# Side-chain replacements in an antibody Fv against the toxin RelE

The target is the addiction module toxin RelE from candidate phyla bacteria.

Target sequence: MKYQVSLAPAVTKFLTKVTKQDRYRIIKGLLSLRQDPFLGKKLKGMFAGFYSIRVWPYRIIYDVRQKECLVFVIRIGSRKDVYRCRS

The site is rich in basic residues, including Arg25, Lys41, Lys42, Arg54, Arg59 and Arg79. It also offers the acidic Asp36 and the hydrophobic Phe38, Leu39 and Trp56.

Starting Fv: VH: QVQLQQSGPRLVRPSQTLSLTCAISGDSVSNDDAAWSWIRQSPSRGLEWLGRTFYRNRWRDDYAVSVKSRITVNPDTSRNQFTLQLNSVTPEDTALYYCARLFSGLTPDDDDEDYWGQGTLVTVSS VL: QSALTQPASVSGSPGQSITISCTGTSSDIGDYGGVSWYQQHPDKAPKVLLYEVSERASGVSSRFSGSKSGNTASLTISGLQAEDQADYHCSSQVSFRRGVFGGGTKLTVL

A model of the two together, with the target as the first chain:
Amino acid sequence: MKYQVSLAPAVTKFLTKVTKQDRYRIIKGLLSLRQDPFLGKKLKGMFAGFYSIRVWPYRIIYDVRQKECLVFVIRIGSRKDVYRCRS
Amino acid sequence: QVQLQQSGPRLVRPSQTLSLTCAISGDSVSNDDAAWSWIRQSPSRGLEWLGRTFYRNRWRDDYAVSVKSRITVNPDTSRNQFTLQLNSVTPEDTALYYCARLFSGLTPDDDDEDYWGQGTLVTVSS
Amino acid sequence: QSALTQPASVSGSPGQSITISCTGTSSDIGDYGGVSWYQQHPDKAPKVLLYEVSERASGVSSRFSGSKSGNTASLTISGLQAEDQADYHCSSQVSFRRGVFGGGTKLTVL
């Protein structure tokens, strides 16, 4: 099963601000979600039901919409900031 | 407190299957925050990660390329343990074998401690 | 063969600083890797020192520090002590893929 990956507007904007090298690394991480998005860590607390993966030093938080075969990426940020309520 | 207790034979003949068991206390093998690994160590190769089993929406496994054709790692939820089976062993499979729950570090609130079994020295010899 | 390359041995005198390197490919260290470092004394299981490249595990001295540049991670031990004599292993953990280990480095304190 192959998923489509969709990005929230804030995530698209984030990608325009990072270095070319970091952008390529993040894109490679996003492409890996097309194969099996459930391999990421299932989050608890305020992000319960979402998943995250690592693209060091960043983390990517996403929702898996299984009926639609869609991964929706809602946040990218540093490991210490991305999980905060208001960043 | 998480503890891992290994069991299994210490001598295996070439071409046979090496089978080891890792019993878990203080956690569940089905804990979806964890992954359950087998690692071995020899003087010539150092530490070598062999494979893992874990639950993410369904049971999954992941094996090192070097052993992928010969290895199986299985969870046993009823006994709260996981096993290693390595088929068609040769003397090059002689090593100290560990089971482990390895630290992930993915979120700031994660436990920052690995849990390792006591180790089982397995000799493959005629 | 280990996927990550470490020097086989390093040595130093008490009080000195030493650095152990760990080199992989862009897919092992450069692109995704949260790098960990393990200390192993004789007859004991490895113990995590650093994770996420530079974060110290609980109870680990600030004499241990880590960094990553390109495809190479480094462990630095400052103020070398006799008790630091051990084997040191690097490991890279990609997102949802398997981990890999280096071949290990024996540190001798002279």

Binder residues are marked HC (heavy chain) or LC (light chain), and unmarked residues belong to the target. Numbering is sequential along each chain. Every structure and outcome described here is a computational prediction, not a measurement. Each design is compared with the baseline, the best design up to that point.

## HC D33Y and LC V94Y

HC Asp33 forms a salt bridge with Lys44, and LC Val94 grazes Arg54. Replacing both with tyrosine is predicted to be harmless, and the starting Fv remains the baseline. HC Tyr33 lies against Lys42, Leu43 and Lys44, perhaps offsetting the lost charge pair, while LC Tyr94 finds no lasting partner.

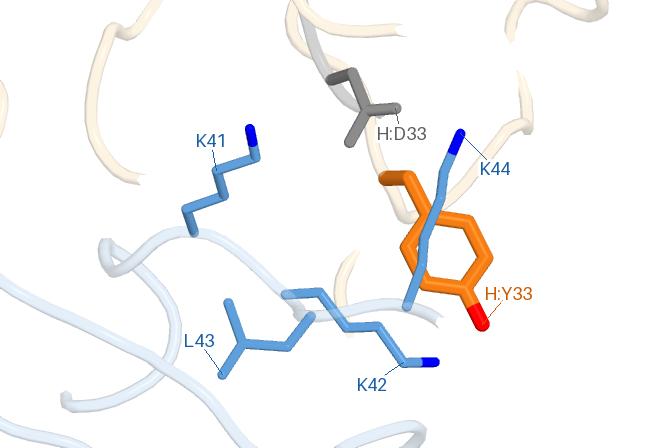
HC D33Y beside Lys41 to Lys44, with the old side chain gray, the new one orange and target residues blue. Here and below, any dashes link polar atoms that lie close in one sampled model; some don't hold up in repeat predictions, and the text doesn't count them.

## HC R56M

Methionine replaces HC Arg56, which rests on Phe38 and hydrogen-bonds to the Gly40 backbone. Predicted affinity decreases sharply, and the complex cannot be modelled reliably. Methionine is long and flexible but has no side-chain hydrogen-bond donor, which suggests that arginine's polar tip matters.

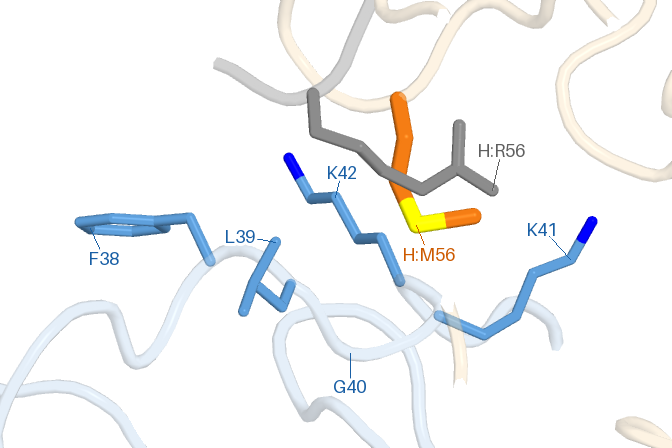
HC R56M with the target stretch from Phe38 to Lys42.

## HC S104Y

HC Ser104, whose backbone hydrogen-bonds to Arg54, becomes tyrosine. The predicted effect is neutral, so serine stays. Tyrosine makes the same bond, as is plausible for a contact that uses only the main chain.

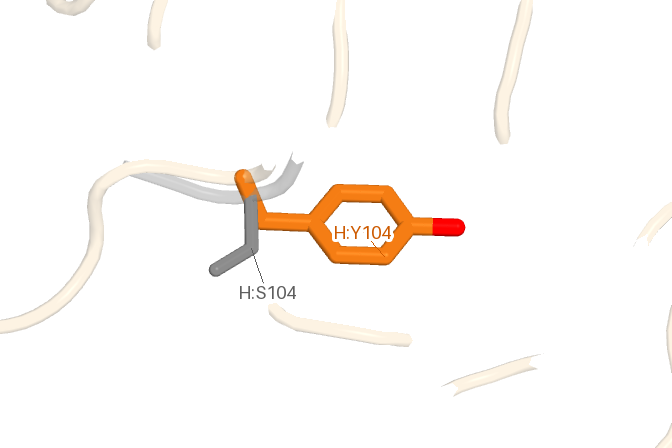
HC S104Y, with no target residue near enough to draw.

## HC R56L and HC R60E

Leucine replaces HC Arg56, the partner of Phe38 and Gly40. Glutamate replaces HC Arg60, which pairs with Asp36 and touches Phe38 and Leu39. The design underperforms severely in silico and yields no trustworthy binding geometry. A lost hydrogen bond and repulsion from Asp36 could both contribute.

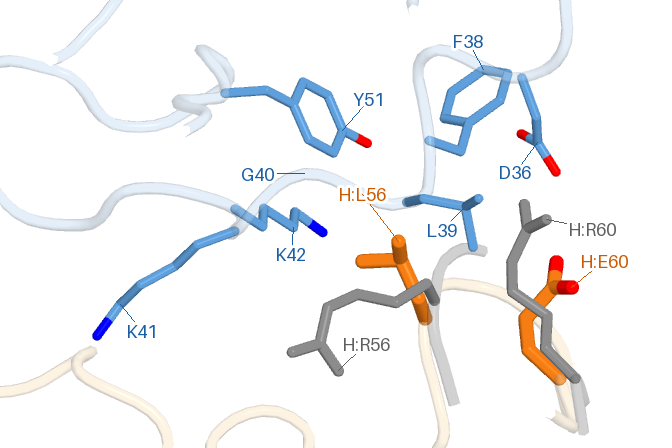
HC R56L and HC R60E laid onto the baseline pose, near Asp36, Phe38, Leu39 and Gly40.

## HC R60E and LC G34S

HC Arg60, salt-bridged to Asp36, becomes glutamate, while LC Gly34, marginally in contact with Arg54 and Trp56, becomes serine. Predicted binding is much weaker, and the Fv's placement is uncertain. An acid facing Asp36 is a likely cause, although crowding by the serine cannot be excluded.

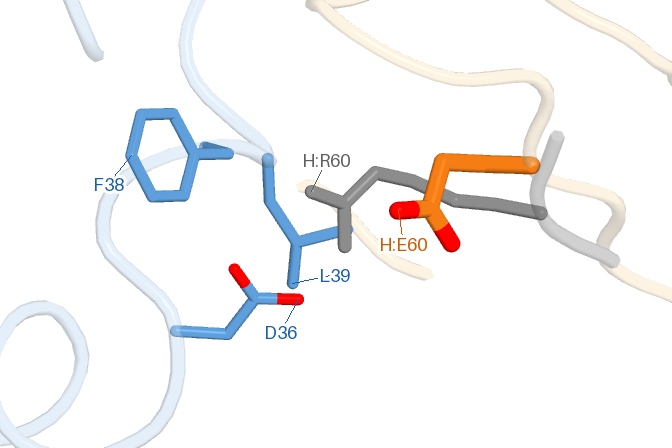
HC R60E with Asp36, Phe38 and Leu39.

## HC L106W and LC G30D

HC Leu106 lies against Lys41, Arg54 and Arg59, and its backbone bonds to Arg59 and Tyr83. LC Gly30 only brushes Arg25. With tryptophan and aspartate in their respective places, the design outperforms the baseline in silico, and both replacements are carried forward.

HC Trp106 additionally reaches Ser52 and Ile53 and hydrogen-bonds to Ser52 and Tyr83, while the LC Asp30 backbone bonds to Arg25. The broader ring surface, the acid near a basic residue, or both may explain the gain.

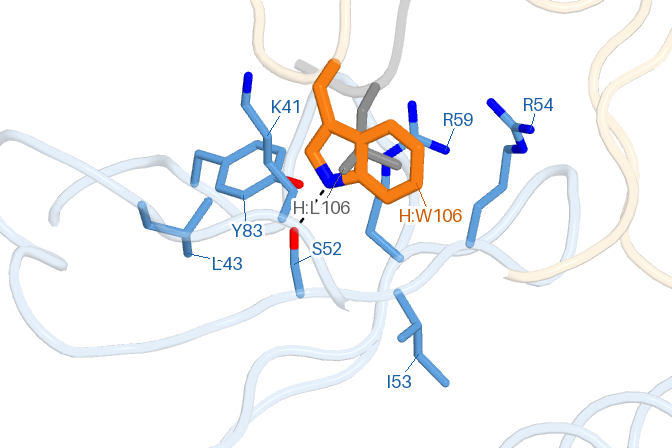
HC L106W among Lys41, Ser52, Ile53, Arg54, Arg59 and Tyr83.

## HC R56L

Here leucine replaces HC Arg56, next to Phe38 and Gly40, with no accompanying change. The predicted effect is negative. HC Leu56 contacts Phe38, Lys42 and Tyr51 but cannot bond to Gly40, so nonpolar contact appears to be an inadequate substitute for arginine's polar interaction.

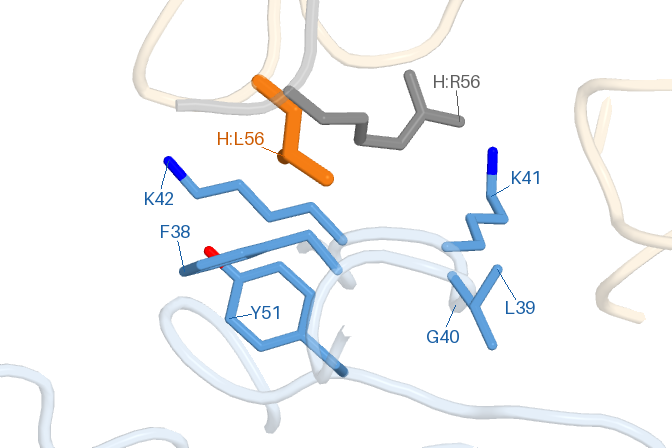
HC R56L with Phe38, Gly40, Lys42 and Tyr51.

## LC D31G

LC Asp31 forms a salt bridge with Lys28 and a backbone hydrogen bond to Arg25. With glycine there, predicted affinity increases, and this design becomes the baseline. LC Gly31 hardly reaches the target, but LC Asp30 now leans on Arg25, LC Glu52 meets Trp56, and LC Glu55 pairs with Arg79. Glycine's flexibility may let the light chain settle in a way that is worth more than the lost bridge.

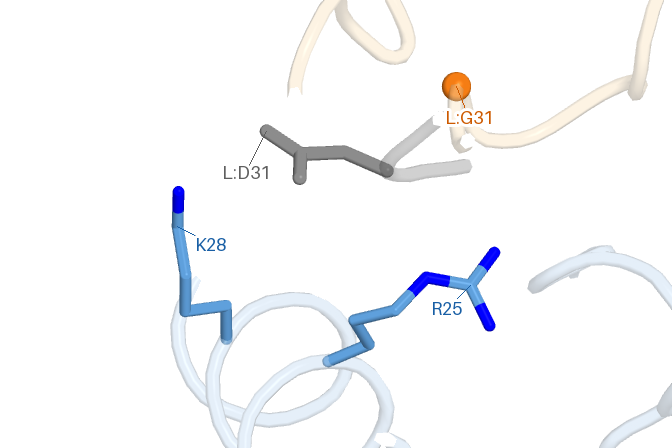
LC D31G with Arg25 and Lys28.

## HC R56W and HC R60H

HC Arg56, now bonded to the Leu39 and Gly40 backbone, becomes tryptophan, and HC Arg60, touching Asp36 and Phe38, becomes histidine. The pair is predicted to be very harmful, and no dependable pose emerges. Neither ring is likely to reproduce arginine's reach and charge.

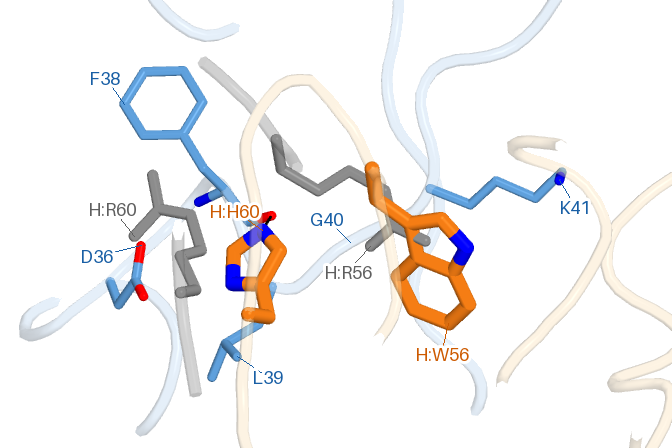
HC R56W and HC R60H with Asp36 and Phe38 to Lys41.

## HC S104N and HC W106L

In this baseline the HC Ser104 backbone bonds to Arg54, and HC Trp106 contacts Lys41, Ser52, Ile53, Arg54 and Arg59. The first becomes asparagine and the second returns to leucine. Predicted binding is stronger, and both replacements are kept.

Neither new residue holds a steady contact. Instead, HC Phe103 meets Lys41, and HC Pro108 and HC Asp109 engage Arg54. The CDR-H3 loop seems to rearrange and present different residues to the basic surface, although the shift cannot be assigned to either replacement alone.

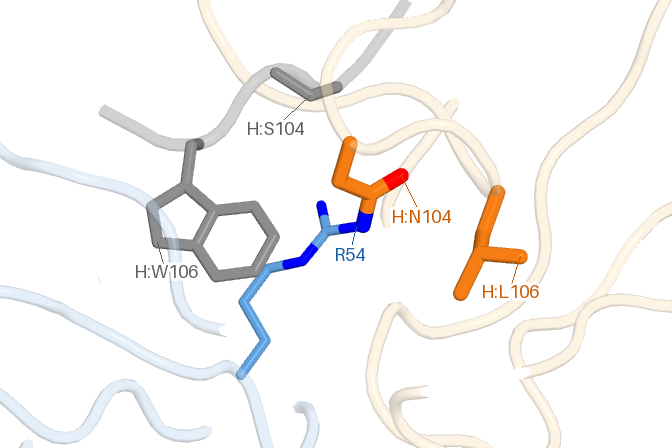
HC W106L and HC S104N near Arg54, with the old binder laid onto the new pose.

## HC N57W and HC P108E

Tryptophan replaces HC Asn57, which touches Phe38, and glutamate replaces HC Pro108, whose backbone bonds to Arg54. Predicted affinity decreases greatly. HC Trp57 reaches Phe38 and Gln66, but HC Glu108 only skims Arg79 and Lys80, and HC Asp109 loses its bridge to Lys41 and its packing against Arg54. Proline may have held the loop in shape, though the tryptophan could share the blame.

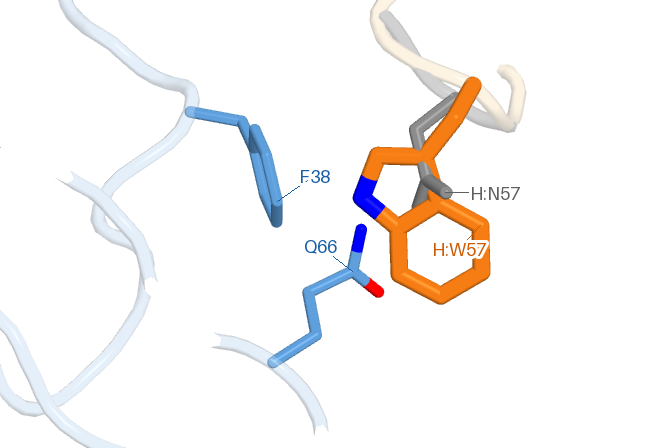
HC N57W with Phe38 and Gln66.

## LC D30E and LC E55K

LC Asp30, bonded through its backbone to Arg25, becomes glutamate, and LC Glu55, paired with Arg79, becomes lysine. Predicted binding is essentially unchanged, and neither is adopted. LC Glu30 gains a salt bridge with Arg25, whereas LC Lys55 brings positive charge close to Arg59 and Arg79. The two effects may cancel.

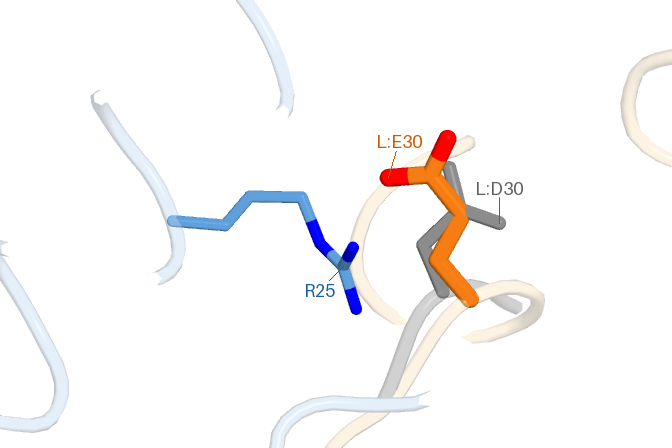
LC D30E with Arg25.

## HC R52H

Histidine replaces HC Arg52, which makes only glancing contact with Leu39. The design underperforms in silico. HC His52 has no stable target contact, and the links from HC Asp32 to Lys42 and from HC Pro108 to Arg54 disappear, despite gains by HC Arg56 and HC Arg58. The cost is probably indirect, arising from how the loops sit.

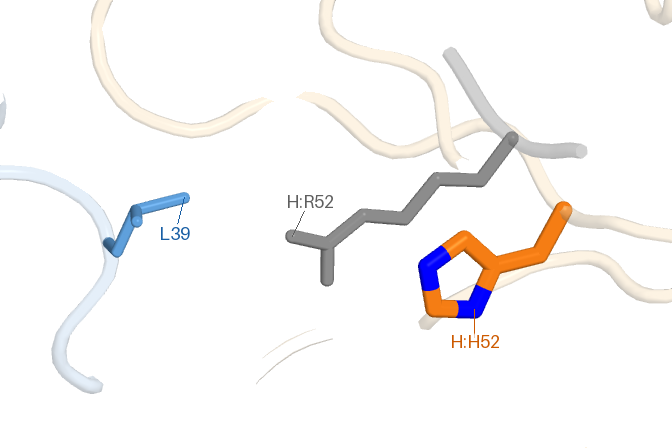
HC R52H with Leu39.

## HC R56V and LC E52D

HC Arg56, bonded to the Phe38 and Gly40 backbone, becomes valine. LC Glu52, which bridges Arg54, Arg59 and Arg79 and contacts Trp56, becomes aspartate. The predicted effect is strongly negative, leaving no credible model of the complex. The shorter acid may fall short of the arginine cluster, but losing HC Arg56 is already costly by itself.

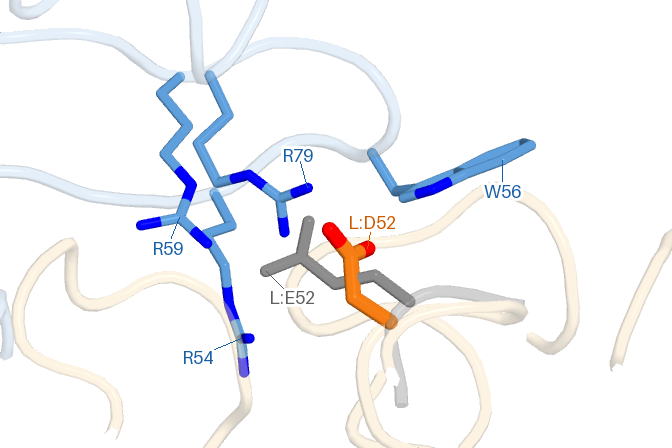
LC E52D laid onto the baseline pose, with Arg54, Trp56, Arg59 and Arg79.

## HC R52Y

HC Arg52, at the fringe of Leu39, now becomes tyrosine. This replacement is predicted to be helpful and enters the baseline. HC Tyr52 is just as peripheral, but HC Arg56 gains contact with Lys42 and Tyr51, and HC Arg58 pairs with Asp36. Removing charge cannot be the whole explanation, since histidine largely does that too. The larger ring may better support the neighbouring arginines.

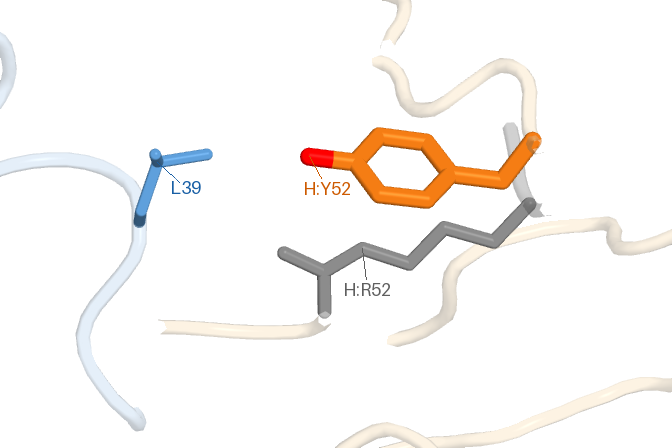
HC R52Y with Leu39.

## HC R56Y and HC R60L

Tyrosine replaces HC Arg56, which engages Phe38, Gly40, Lys42 and Tyr51, and leucine replaces HC Arg60, the partner of Asp36 and Phe38. Predicted binding is far weaker, with no well-defined docking arrangement. Hydrophobic bulk near Phe38 apparently cannot make up for the backbone bonds and the salt bridge.

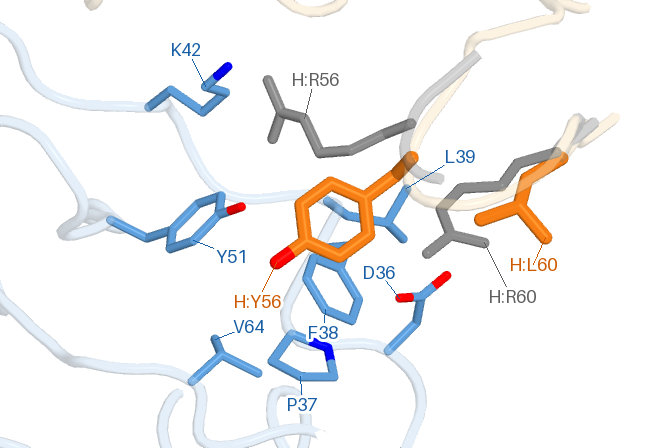
HC R56Y and HC R60L laid onto the baseline pose, near Asp36, Phe38, Lys42 and Tyr51.

## LC V53W

LC Val53, which sits against the target's Trp56, becomes tryptophan. The design underperforms by a wide margin in silico. The new ring still touches Trp56, but HC Thr107 and HC Asp109 lose contacts with Arg54, and HC Arg56 leaves Lys42. The added bulk may push the whole Fv out of position.

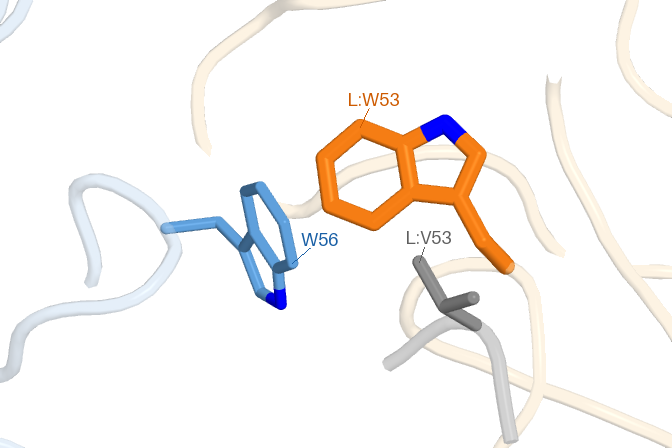
LC V53W with the target's Trp56.

## HC Y52L and HC R56K

HC Tyr52, lightly touching Leu39, becomes leucine, and HC Arg56, set among Phe38, Gly40, Lys42 and Tyr51, becomes lysine. Predicted affinity decreases steeply. HC Lys56 retains only the Gly40 bond, HC Leu52 has no persistent contact, and the CDR-H3 contacts shift. Positive charge alone seems insufficient at HC position 56, although losing the tyrosine may also matter.

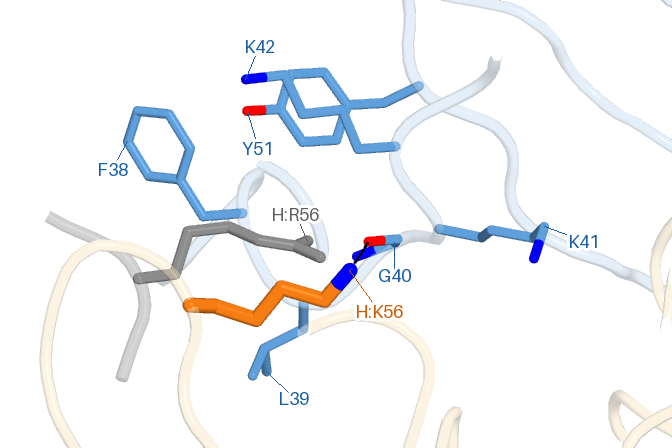
HC R56K with Phe38, Gly40, Lys42 and Tyr51.

## The final design and what the target favors

The best design is the baseline established by HC R52Y, which far outperforms the starting Fv in silico and has a confidently predicted interface. It carries HC R52Y, HC S104N, LC G30D and LC D31G, with HC position 106 back at leucine.

Final Fv: VH: QVQLQQSGPRLVRPSQTLSLTCAISGDSVSNDDAAWSWIRQSPSRGLEWLGYTFYRNRWRDDYAVSVKSRITVNPDTSRNQFTLQLNSVTPEDTALYYCARLFNGLTPDDDDEDYWGQGTLVTVSS VL: QSALTQPASVSGSPGQSITISCTGTSSDIDGYGGVSWYQQHPDKAPKVLLYEVSERASGVSSRFSGSKSGNTASLTISGLQAEDQADYHCSSQVSFRRGVFGGGTKLTVL

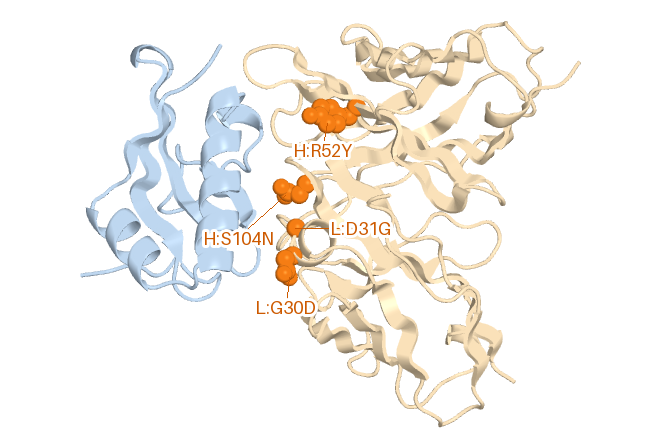
The final complex, with the target pale blue, the binder pale orange and side chains that differ from the start as orange spheres.

On one side of the site, the predictions favor arginines. HC Arg56 bonds to the Phe38 and Gly40 backbone, and every design lacking it fares worse. HC Arg58 and HC Arg60 pair with Asp36, although the former is never replaced and the latter only alongside other changes.

Across the basic surface, the predictions favor acids. LC Glu52 and HC Asp109 face Arg54 and Arg59, HC Asp110 and LC Glu55 face Arg79, and HC Asp32 faces Lys42. Hydrophobic contact comes from HC Phe54 and LC Phe96 at Leu39, and from the compact LC Val53 at Trp56.

Residues with little direct contact also count, probably by shaping the loops: the preferred design has tyrosine at HC 52, glycine at LC 31, and asparagine with leucine at HC 104 and 106. The predictions argue against trading HC Arg56 or HC Arg60 for hydrophobic or acidic side chains and against tryptophan at LC 53. Less conclusively, they also discourage shortening LC Glu52 or replacing HC Pro108.